The target is a Fic family protein from Prevotella, possibly a single domain of it: MMPTSNHQQKEVLTALLTGERHIQKLMNVCGYKDRDSFRKSVLNVMIEKEWVTMTLPDKPKSKSQRYVITEKDKKEI

The starting antibody Fv, numbered sequentially along each chain, is: VH: EVQLVESGGGLVQPGGSLRLSCAASGFTFSDSLMNWVRQAPGKGLEWVSYIDQFDDLTYYADSVKGRFTISRDNAKNSLYLQMNSLRAEDTAVYYCARQYWDRSSRRGDWHWGQGTLVTVSS VL: DIQLTQSPSSLSASVGDRVTITCQASQDIDYDLNWYQQKPGKAPKLLIYDASKLGTGVPSRFSGSGSGTDFTFTISSLQPEDIATYYCQQDYDYNSLTFGGGTKVEIK

Computed backbone of the complex, before any changes:
């Protein structure tokens, strides 16, 4: 069964409901192996929608970077 | 104050059905991941099911798949568990539980109800 | 489902003792392991999340460590109010959360 386009976004939000996460955890939850593809297709879209934000916004690709869920209304998902 | 109040438990015969409810207050229910967790008398905790904050993705333990249905009504701040084809092994206290992450303290936590007892016996 | 095996199933210790409980997962679950305390007649309370992070309001005598398949929960100095059953729980597989069998801690 193929996931829908927003299924992976919901999986990311669900993972972030219980803590801040490194990008590799979010990739694993969504079944992505390619980091750049995951950033382009899933993560950056969610950051642009302000559903997700970074703990180190000035260092987007830092190995110490973690992602957190925001309080932004997510009804459009 | 966060409250989760379960109801609908009781005595039922094997093969019967029950519908559990959980009334939520003190937090934004529509932004919360909600779970059912059960505990048989004298036994450990067993996760039963969860439903995402969007009322879309649902997941079930293997022991209840096909028999139990989790649902939510965000307008009524309520979580439900429809339990069909009940077995003696389903006898347990059923807890409603909310997962959340506190952004300001950067810590995860859960809120639990006090549980409702389901007894499946002849 | 991912199986979690807790050891021991029960223990008895004196006030002030260091208590250690282990949890072994049937597959690599990264850091996705939580620890709960359940006192008699009460709902469970989250103590540790992501293997090592303290939950809200949890005393610092509680700690967790480990990753992959082997995890450890420690009470550095057992207090009378710590009489409870402790559970590990994985959230690596969001499609099927599972709990360990529990460890009952008593004061001797």
């Amino acid at each position: 069964m193929m996931p829908t386009s927003n299924h992976q976004q919901k999986e990311v939000l669900t993972a972030l409901l219980t803590g801040e996460r490194h990008i590799q955890k979010l990739m694993n939850v969504c079944g992505y192996k390619d980091r750049d593809s995951f950033r382009k297709s899933v993560l950056n879209v969610m950051i642009e929608k302000e559903w997700v934000t970074m703990t180190l916004p000035d260092k987007p690709k830092s190995k110490s970077q973690r992602y957190v869920i925001t309080e932004k209304d997510k009804k459009e998902i | 104050e966060v409250q989760l109040v379960e109801s609908g438990g009781g005595l039922v015969q094997p093969g019967g059905s029950l519908r559990l409810s959980c009334a939520a207050s003190g937090f934004t229910f529509s932004d919360s991941l909600m779970n059912w967790v059960r505990q048989a008398p004298g036994k450990g905790l067993e996760w039963v099911s969860y439903i995402d904050q969007f009322d879309d993705l649902t997941y079930y333990a293997d022991s209840v798949k096909g028999r139990f249905t989790i649902s939510r009504d965000n307008a009524k701040n309520s979580l439900y568990l429809q339990m069909n084809s009940l077995r003696a092994e389903d006898t347990a206290v059923y807890y409603c539980a909310r997962q959340y992450w506190d952004r300001s303290s950067r810590r995860g936590d859960w809120h639990w109800g006090q549980g409702t007892l389901v007894t499946v016996s002849s | 489902d991912i199986q979690l095996t807790q050891s021991p199933s029960s223990l008895s210790a004196s006030v002030g003792d260091r208590v250690t409980i282990t949890c072994q997962a049937s597959q690599d679950i990264d850091y996705d392991l939580n620890w709960y305390q359940q006192k008699p007649g009460k709902a469970p309370k989250l103590l540790i999340y992501d293997a090592s992070k303290l939950g809200t309001g949890v005393p610092s005598r509680f700690s967790g460590s480990g990753s992959g398949t082997d995890f450890t929960f420690t009470i550095s100095s057992l207090q009378p109010e710590d009489i409870a059953t402790y559970y590990c729980q994985q959230d690596y597989d969001y499609n099927s959360l599972t709990f360990g069998g529990g460890t009952k801690v008593e004061i001797k």

All structures and binding outcomes described here come from computation, not measurement.

Swapped into the starting design, heavy R103I is predicted to impair binding. In CDR-H3, the arginine hydrogen-bonds to the backbone of target I69 and forms a salt bridge with target E71. Isoleucine can do neither with its side chain, which may explain the loss, although the candidate cannot be placed reliably on the target. The starting design remains the incumbent.

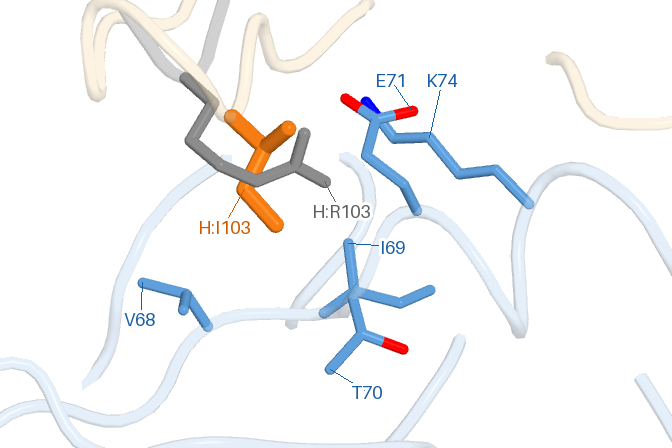
Heavy R103I is shown near target V68, I69, T70, E71 and K74, with the old side chain gray, the new one orange and the target residues blue. Only one of the repeated predictions is pictured each time, with dashes for its possible hydrogen bonds; a bond that most other predictions lack is treated as absent in the text.

The heavy Y50T candidate brings a predicted gain in affinity. The CDR-H2 tyrosine rests against target T14, whereas threonine makes no lasting contact. Light Y94 now reaches T14 and heavy L57 meets target E11, though heavy R103 no longer lies against target E71. Removing the ring may let its neighbors settle onto the target helix. This candidate becomes the incumbent.

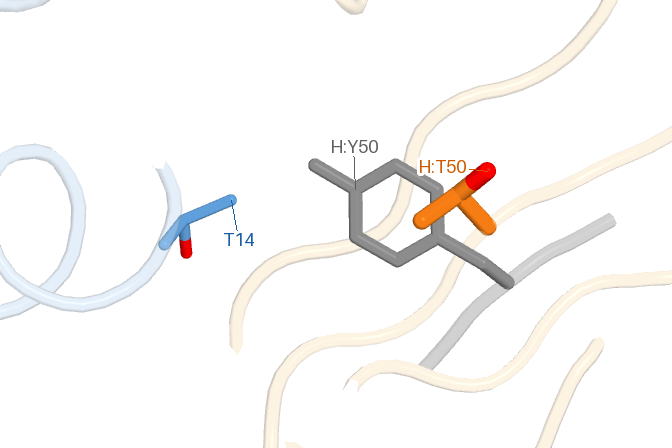
Heavy Y50T is shown with target T14.

With heavy D52G, the binding prediction is greatly improved. This CDR-H2 aspartate only grazes target K10 and T14, and the glycine only grazes target L17. Nearby, heavy L33 trades target T14 for T18, while heavy D56 and L57 lose packing against target K10 and H7, respectively. The contacts do not explain so large a gain, but glycine may give the loop room or flexibility to sit better. The substitution is carried forward.

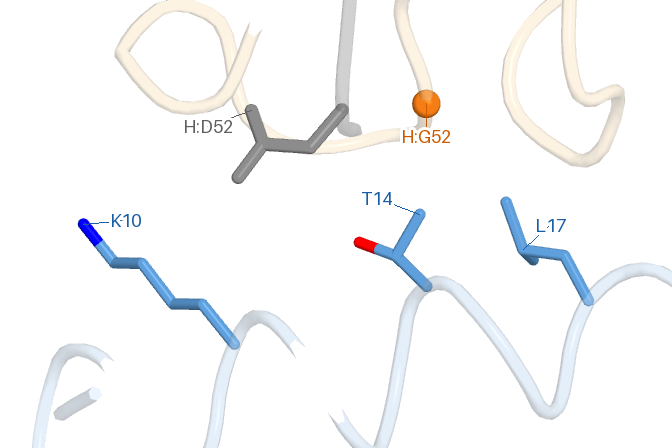
Heavy D52G is shown with target K10, T14 and L17.

Heavy L33W likely makes a far poorer binder than the incumbent. The CDR-H1 leucine lies against both target L17 and T18, but tryptophan keeps only T18. Light Y94 picks up target V29, evidently without compensating. The indole is probably too bulky for a space that suits leucine, and L33 is kept.

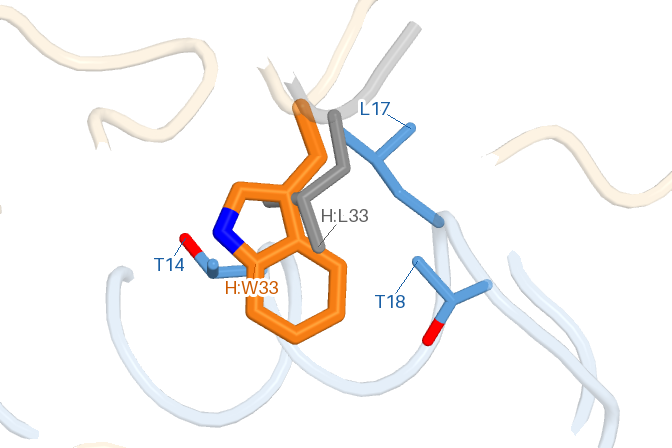
Heavy L33W is shown with target T14, L17 and T18.

Adding light D30N + Y31R should make binding tighter. Neither original CDR-L1 residue holds a steady contact. The new asparagine lies against target H22 and hydrogen-bonds to target Q24 and R66, while the new arginine sits near the like charge of R66. Light D28 gains a hydrogen bond to Q24, light D50 moves its salt bridge from target R21 to R66, and light D91 takes up R21. This polar network plausibly supplies the gain, though the candidate cannot apportion it between the substitutions. Both enter the incumbent.

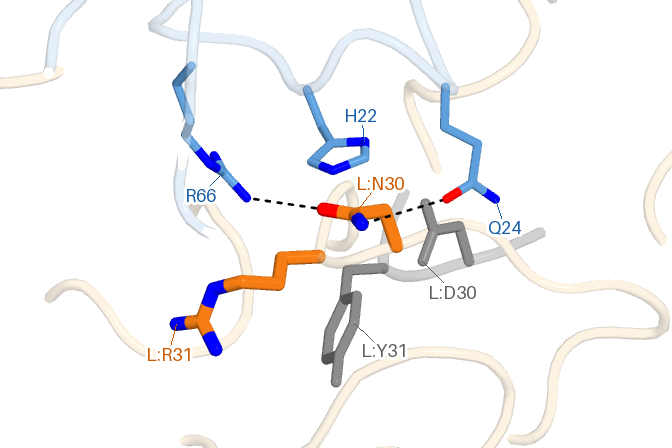
Light D30N + Y31R is shown with target H22, Q24 and R66.

With light D91T, affinity will probably decrease. Threonine preserves this CDR-L3 position's backbone hydrogen bond to target K25 but cannot form the salt bridge with target R21. Light D50 pairs with R21 instead, and contacts elsewhere lapse, including light D28 with target Q24 and light N30 with target H22. The negative charge at 91 appears to help organize the network, and it stays.

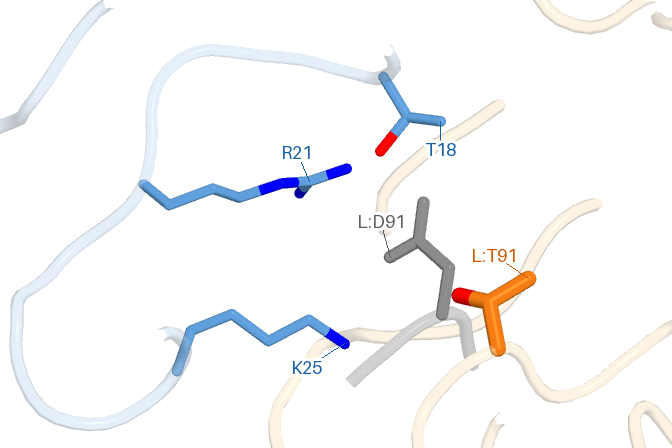
Light D91T is shown with target T18, R21 and K25.

Swapped into the incumbent, light Y92E sharply impairs predicted binding. The CDR-L3 tyrosine hydrogen-bonds to target Q24 and spreads across Q24, K25 and N28 on the target helix. Glutamate exchanges all this for a salt bridge and a backbone hydrogen bond to K25, and heavy W101 loses its backbone bond to target L17. A complementary charge seems a poor replacement for broad aromatic packing, so Y92 is retained.

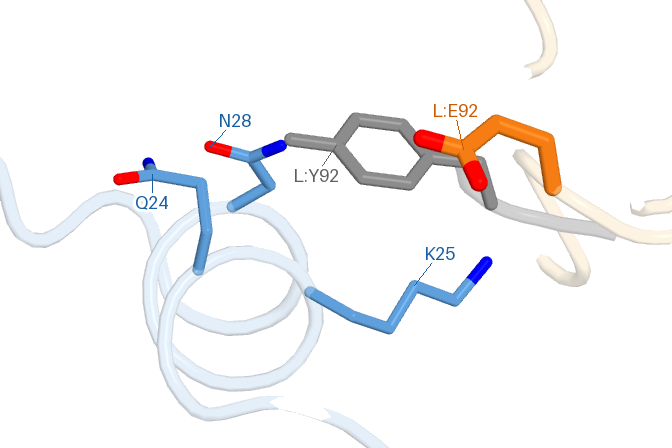
Light Y92E is shown with target Q24, K25 and N28.

The heavy W101F candidate is predicted to bind about as well as the incumbent. In CDR-H3, tryptophan covers target T18, G19, E20 and V68, and its backbone hydrogen-bonds to that of target L17. Phenylalanine keeps everything but V68, suggesting that the smaller ring covers what matters most. With no gain, the incumbent stands.

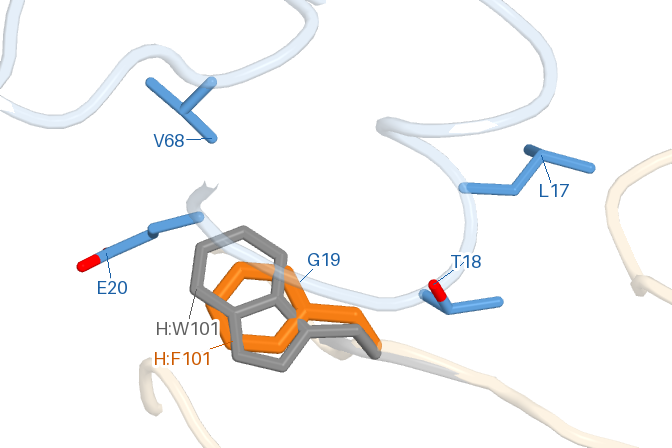
Heavy W101F is shown with target L17, T18, G19, E20 and V68.

For heavy W101V + light D50E, the binding prediction is weakened. Valine keeps the backbone bond to target L17 and touches target T18 and G19, but falls short of E20 and V68. In CDR-L2, the glutamate gives up the aspartate's salt bridge with target R66. It meets G19 and hydrogen-bonds to the backbone of E20, close to that residue's own negative charge. Either reduced coverage or a misplaced charge could be responsible, and neither substitution is kept.

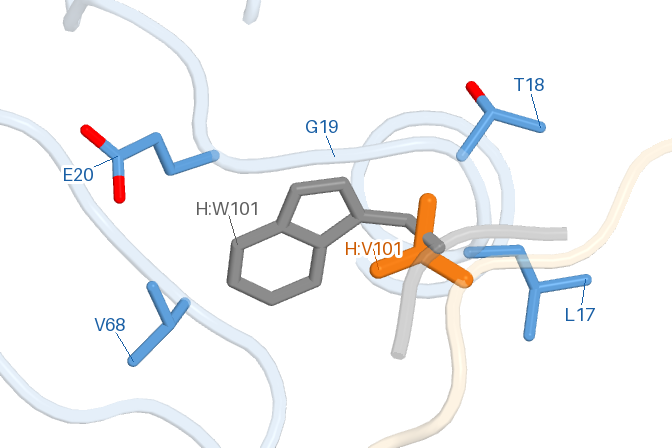
Heavy W101V is shown with target L17, T18, G19, E20 and V68.

Heavy D56E + light R31A likely gives a poorer binder than the incumbent. The CDR-H2 glutamate preserves the salt bridge with target K10. Alanine removes the positive charge near target R66, which might seem helpful, yet light N30 loses its hydrogen bonds to target Q24 and R66, and light D28 also lets go of Q24. Light R31 may support the loop indirectly, but the paired change leaves this unresolved. The incumbent is unchanged.

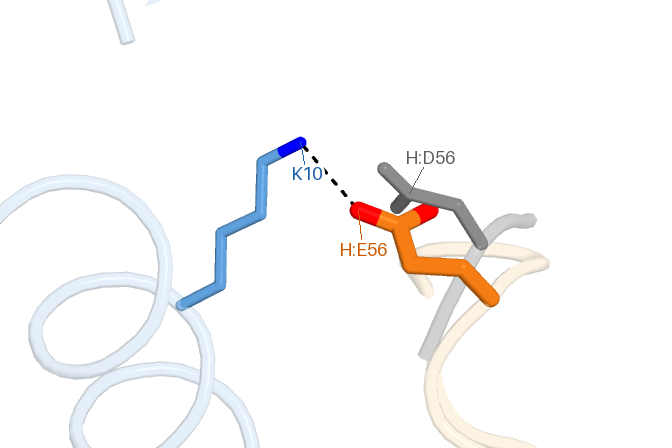
Heavy D56E is shown with target K10.

Adding light D28E + D32Y should make binding much weaker. In the incumbent's CDR-L1, D28 hydrogen-bonds to target Q24, and D32 forms salt bridges with target R21 and K25. The candidate has no dependable modelled position, so its contacts cannot be read. Replacing an acid between basic residues with a bulky neutral ring is a plausible cause, though the longer side chain at 28 may contribute. Both aspartates stay.

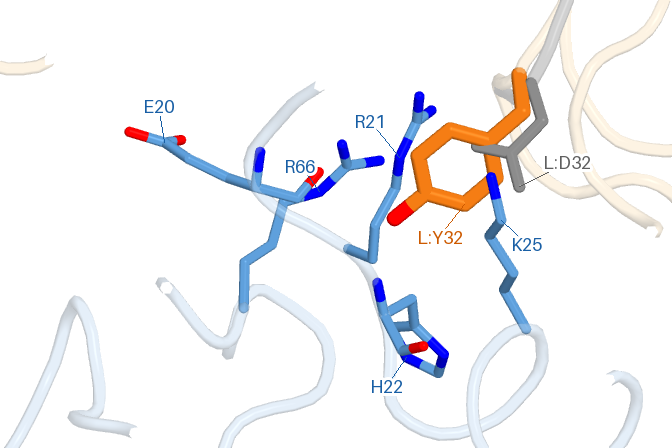
Light D32Y is shown with the candidate overlaid on the earlier design's pose, beside target E20, R21, H22, K25 and R66.

With heavy W101K, affinity will probably fall steeply. Lysine still touches target T18 and G19 but loses E20, V68 and the backbone bond to L17. New light-chain contacts, including a salt bridge from D93 to target K25, do not make up the difference. Since phenylalanine is tolerated here, a flat aromatic face seems to seat the loop in a way that a flexible, charged chain cannot. The candidate is dropped.

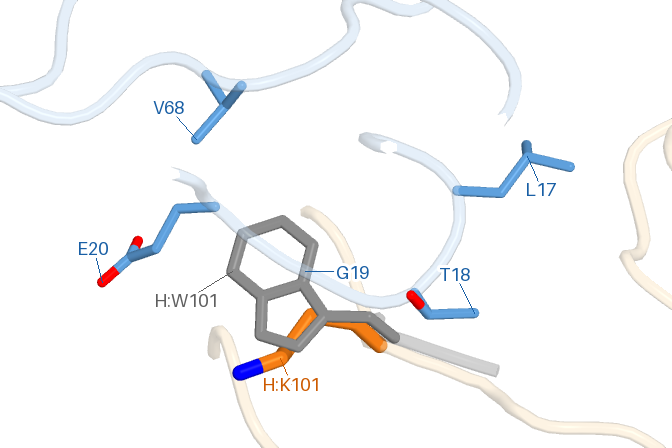
Heavy W101K is shown with target L17, T18, G19, E20 and V68.

Placed in the incumbent, light N30Q impairs predicted binding. Glutamine carries the same amide one carbon farther out, yet it merely brushes target Q24 and N28, losing the contact with target H22 and the hydrogen bonds to Q24 and R66. The salt bridges from light D50 to R66 and light D91 to target R21 also disappear. The network appears to depend on the shorter reach of asparagine, which is kept.

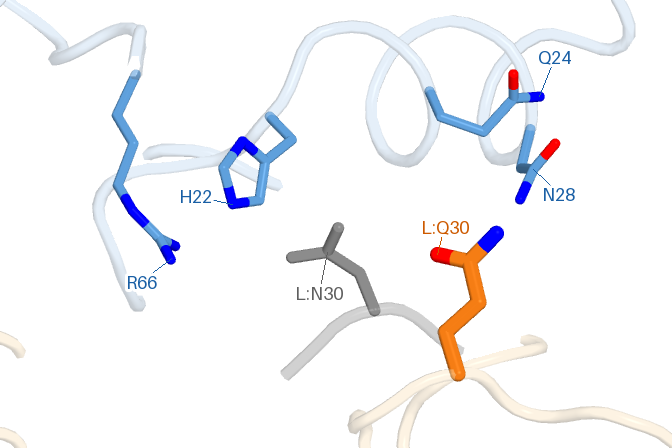
Light N30Q is shown with target H22, Q24, N28 and R66.

The heavy D31L candidate leaves predicted affinity about level. Aspartate and leucine alike make only glancing contact with target L17 from this CDR-H1 position. A hydrophobic side chain presumably gains little where it has almost nothing to bury itself against. The incumbent continues with D31.

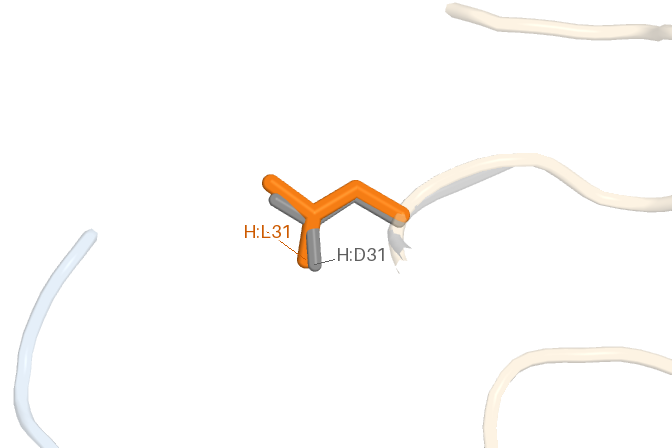
Heavy D31L is shown, with no target residue near enough to be drawn.

For heavy R103K, the binding prediction is essentially unchanged. In the incumbent, arginine runs along target V68, I69 and T70 and hydrogen-bonds to the I69 backbone. Lysine lies along target I69, T70 and E71 and forms a salt bridge with E71, while heavy Q99 loses touch with target T18. Either long, positive side chain seems able to find a polar partner here, and the arginine remains.

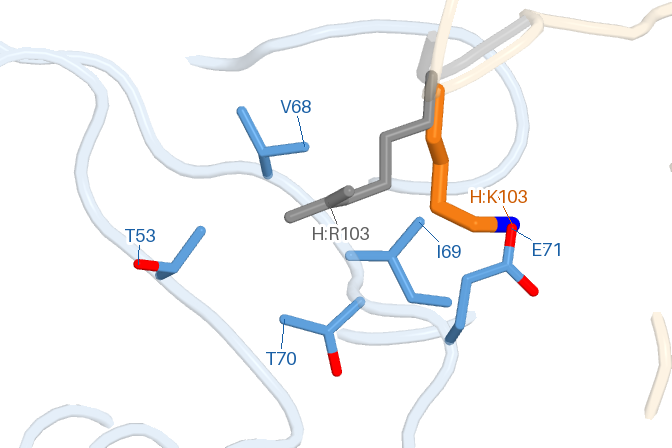
Heavy R103K is shown with target T53, V68, I69, T70 and E71.

Heavy R106Y + light D50W likely makes a poorer binder than the incumbent. The CDR-H3 tyrosine replaces a salt bridge to target E20 with a hydrogen bond and packing. The tryptophan likewise rests against target R66 in place of a salt bridge, and hydrogen-bonds to the E20 backbone. Light D28, N30 and Y92 all lose their hydrogen bonds to target Q24. Lost charge pairing or added bulk could account for the result, and neither substitution can be singled out. Both are discarded.

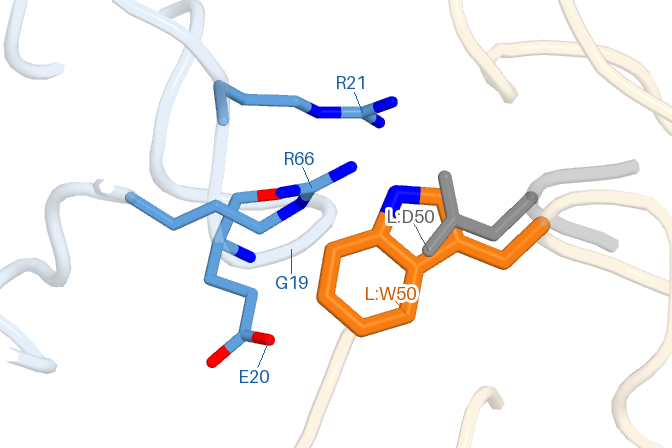
Light D50W is shown with target G19, E20, R21 and R66.

Adding heavy R103W should make binding weaker. Tryptophan touches and hydrogen-bonds to target E71 but leaves the V68 to T70 stretch that arginine follows. Farther away, heavy Q53 loses its bond to the target L13 backbone, and light D28 and N30 lose theirs to target Q24. Taken with the isoleucine and lysine candidates, this suggests that the site prefers a flexible positive side chain to hydrophobic bulk. The incumbent stands.

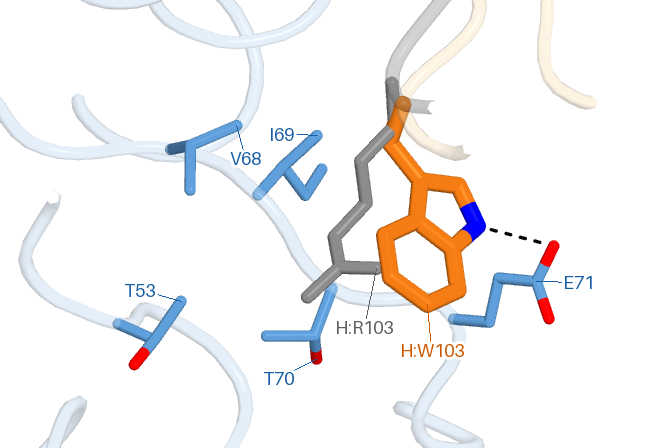
Heavy R103W is shown with target T53, V68, I69, T70 and E71.

With light N30Y, affinity will probably decline. The ring lies against target H22 and Q24 but makes neither of the asparagine's hydrogen bonds to Q24 and R66, and light D28 and Y92 also lose their bonds to Q24. As with glutamine, a larger side chain appears to disturb a closely fitted polar arrangement. N30 is retained.

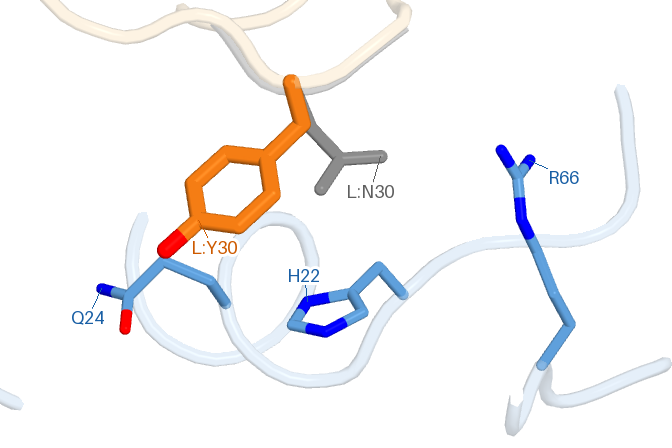
Light N30Y is shown with target H22, Q24 and R66.

The best design overall carries heavy Y50T + D52G and light D30N + Y31R. It is predicted to bind far better than the starting design, and its interface is modelled with confidence.

Its sequence is: VH: EVQLVESGGGLVQPGGSLRLSCAASGFTFSDSLMNWVRQAPGKGLEWVSTIGQFDDLTYYADSVKGRFTISRDNAKNSLYLQMNSLRAEDTAVYYCARQYWDRSSRRGDWHWGQGTLVTVSS VL: DIQLTQSPSSLSASVGDRVTITCQASQDINRDLNWYQQKPGKAPKLLIYDASKLGTGVPSRFSGSGSGTDFTFTISSLQPEDIATYYCQQDYDYNSLTFGGGTKVEIK

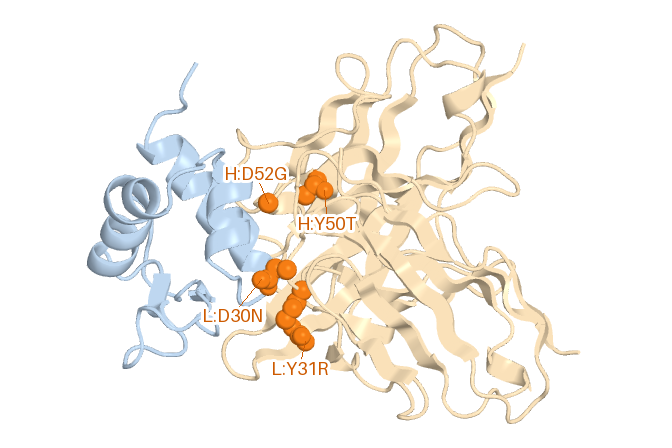
The final complex is shown with the target pale blue, the binder pale orange and the side chains that differ from the start as orange spheres.

Along the target helix from K10 to T18, the predictions favor small residues at heavy 50 and 52 and leucine over tryptophan at heavy 33. The surrounding contacts come from heavy Q53, F54 and L57, an acid at heavy 56 and light Y94. Over target T18 to E20, they favor an aromatic ring at heavy 101, with its backbone bonded to target L17. Beside target V68 to E71, they favor arginine or lysine at heavy 103. Heavy 31 appears to matter little.

On the light chain, the predictions favor a compact asparagine at 30, bridging target Q24 and R66, an aspartate at 91 for target R21, and a tyrosine at 92 across target Q24, K25 and N28. The best design also pairs light D28 with target Q24, light D32 with target R21 and K25, light D50 with target R66 and heavy R106 with target E20. These residues, like light R31, are changed only in pairs, so their individual worth is less certain. The changes to avoid, by these predictions, are trading the rings at heavy 101 or light 92 for charges, removing the charge at heavy 103 or light 91, and enlarging heavy 33 or light 30.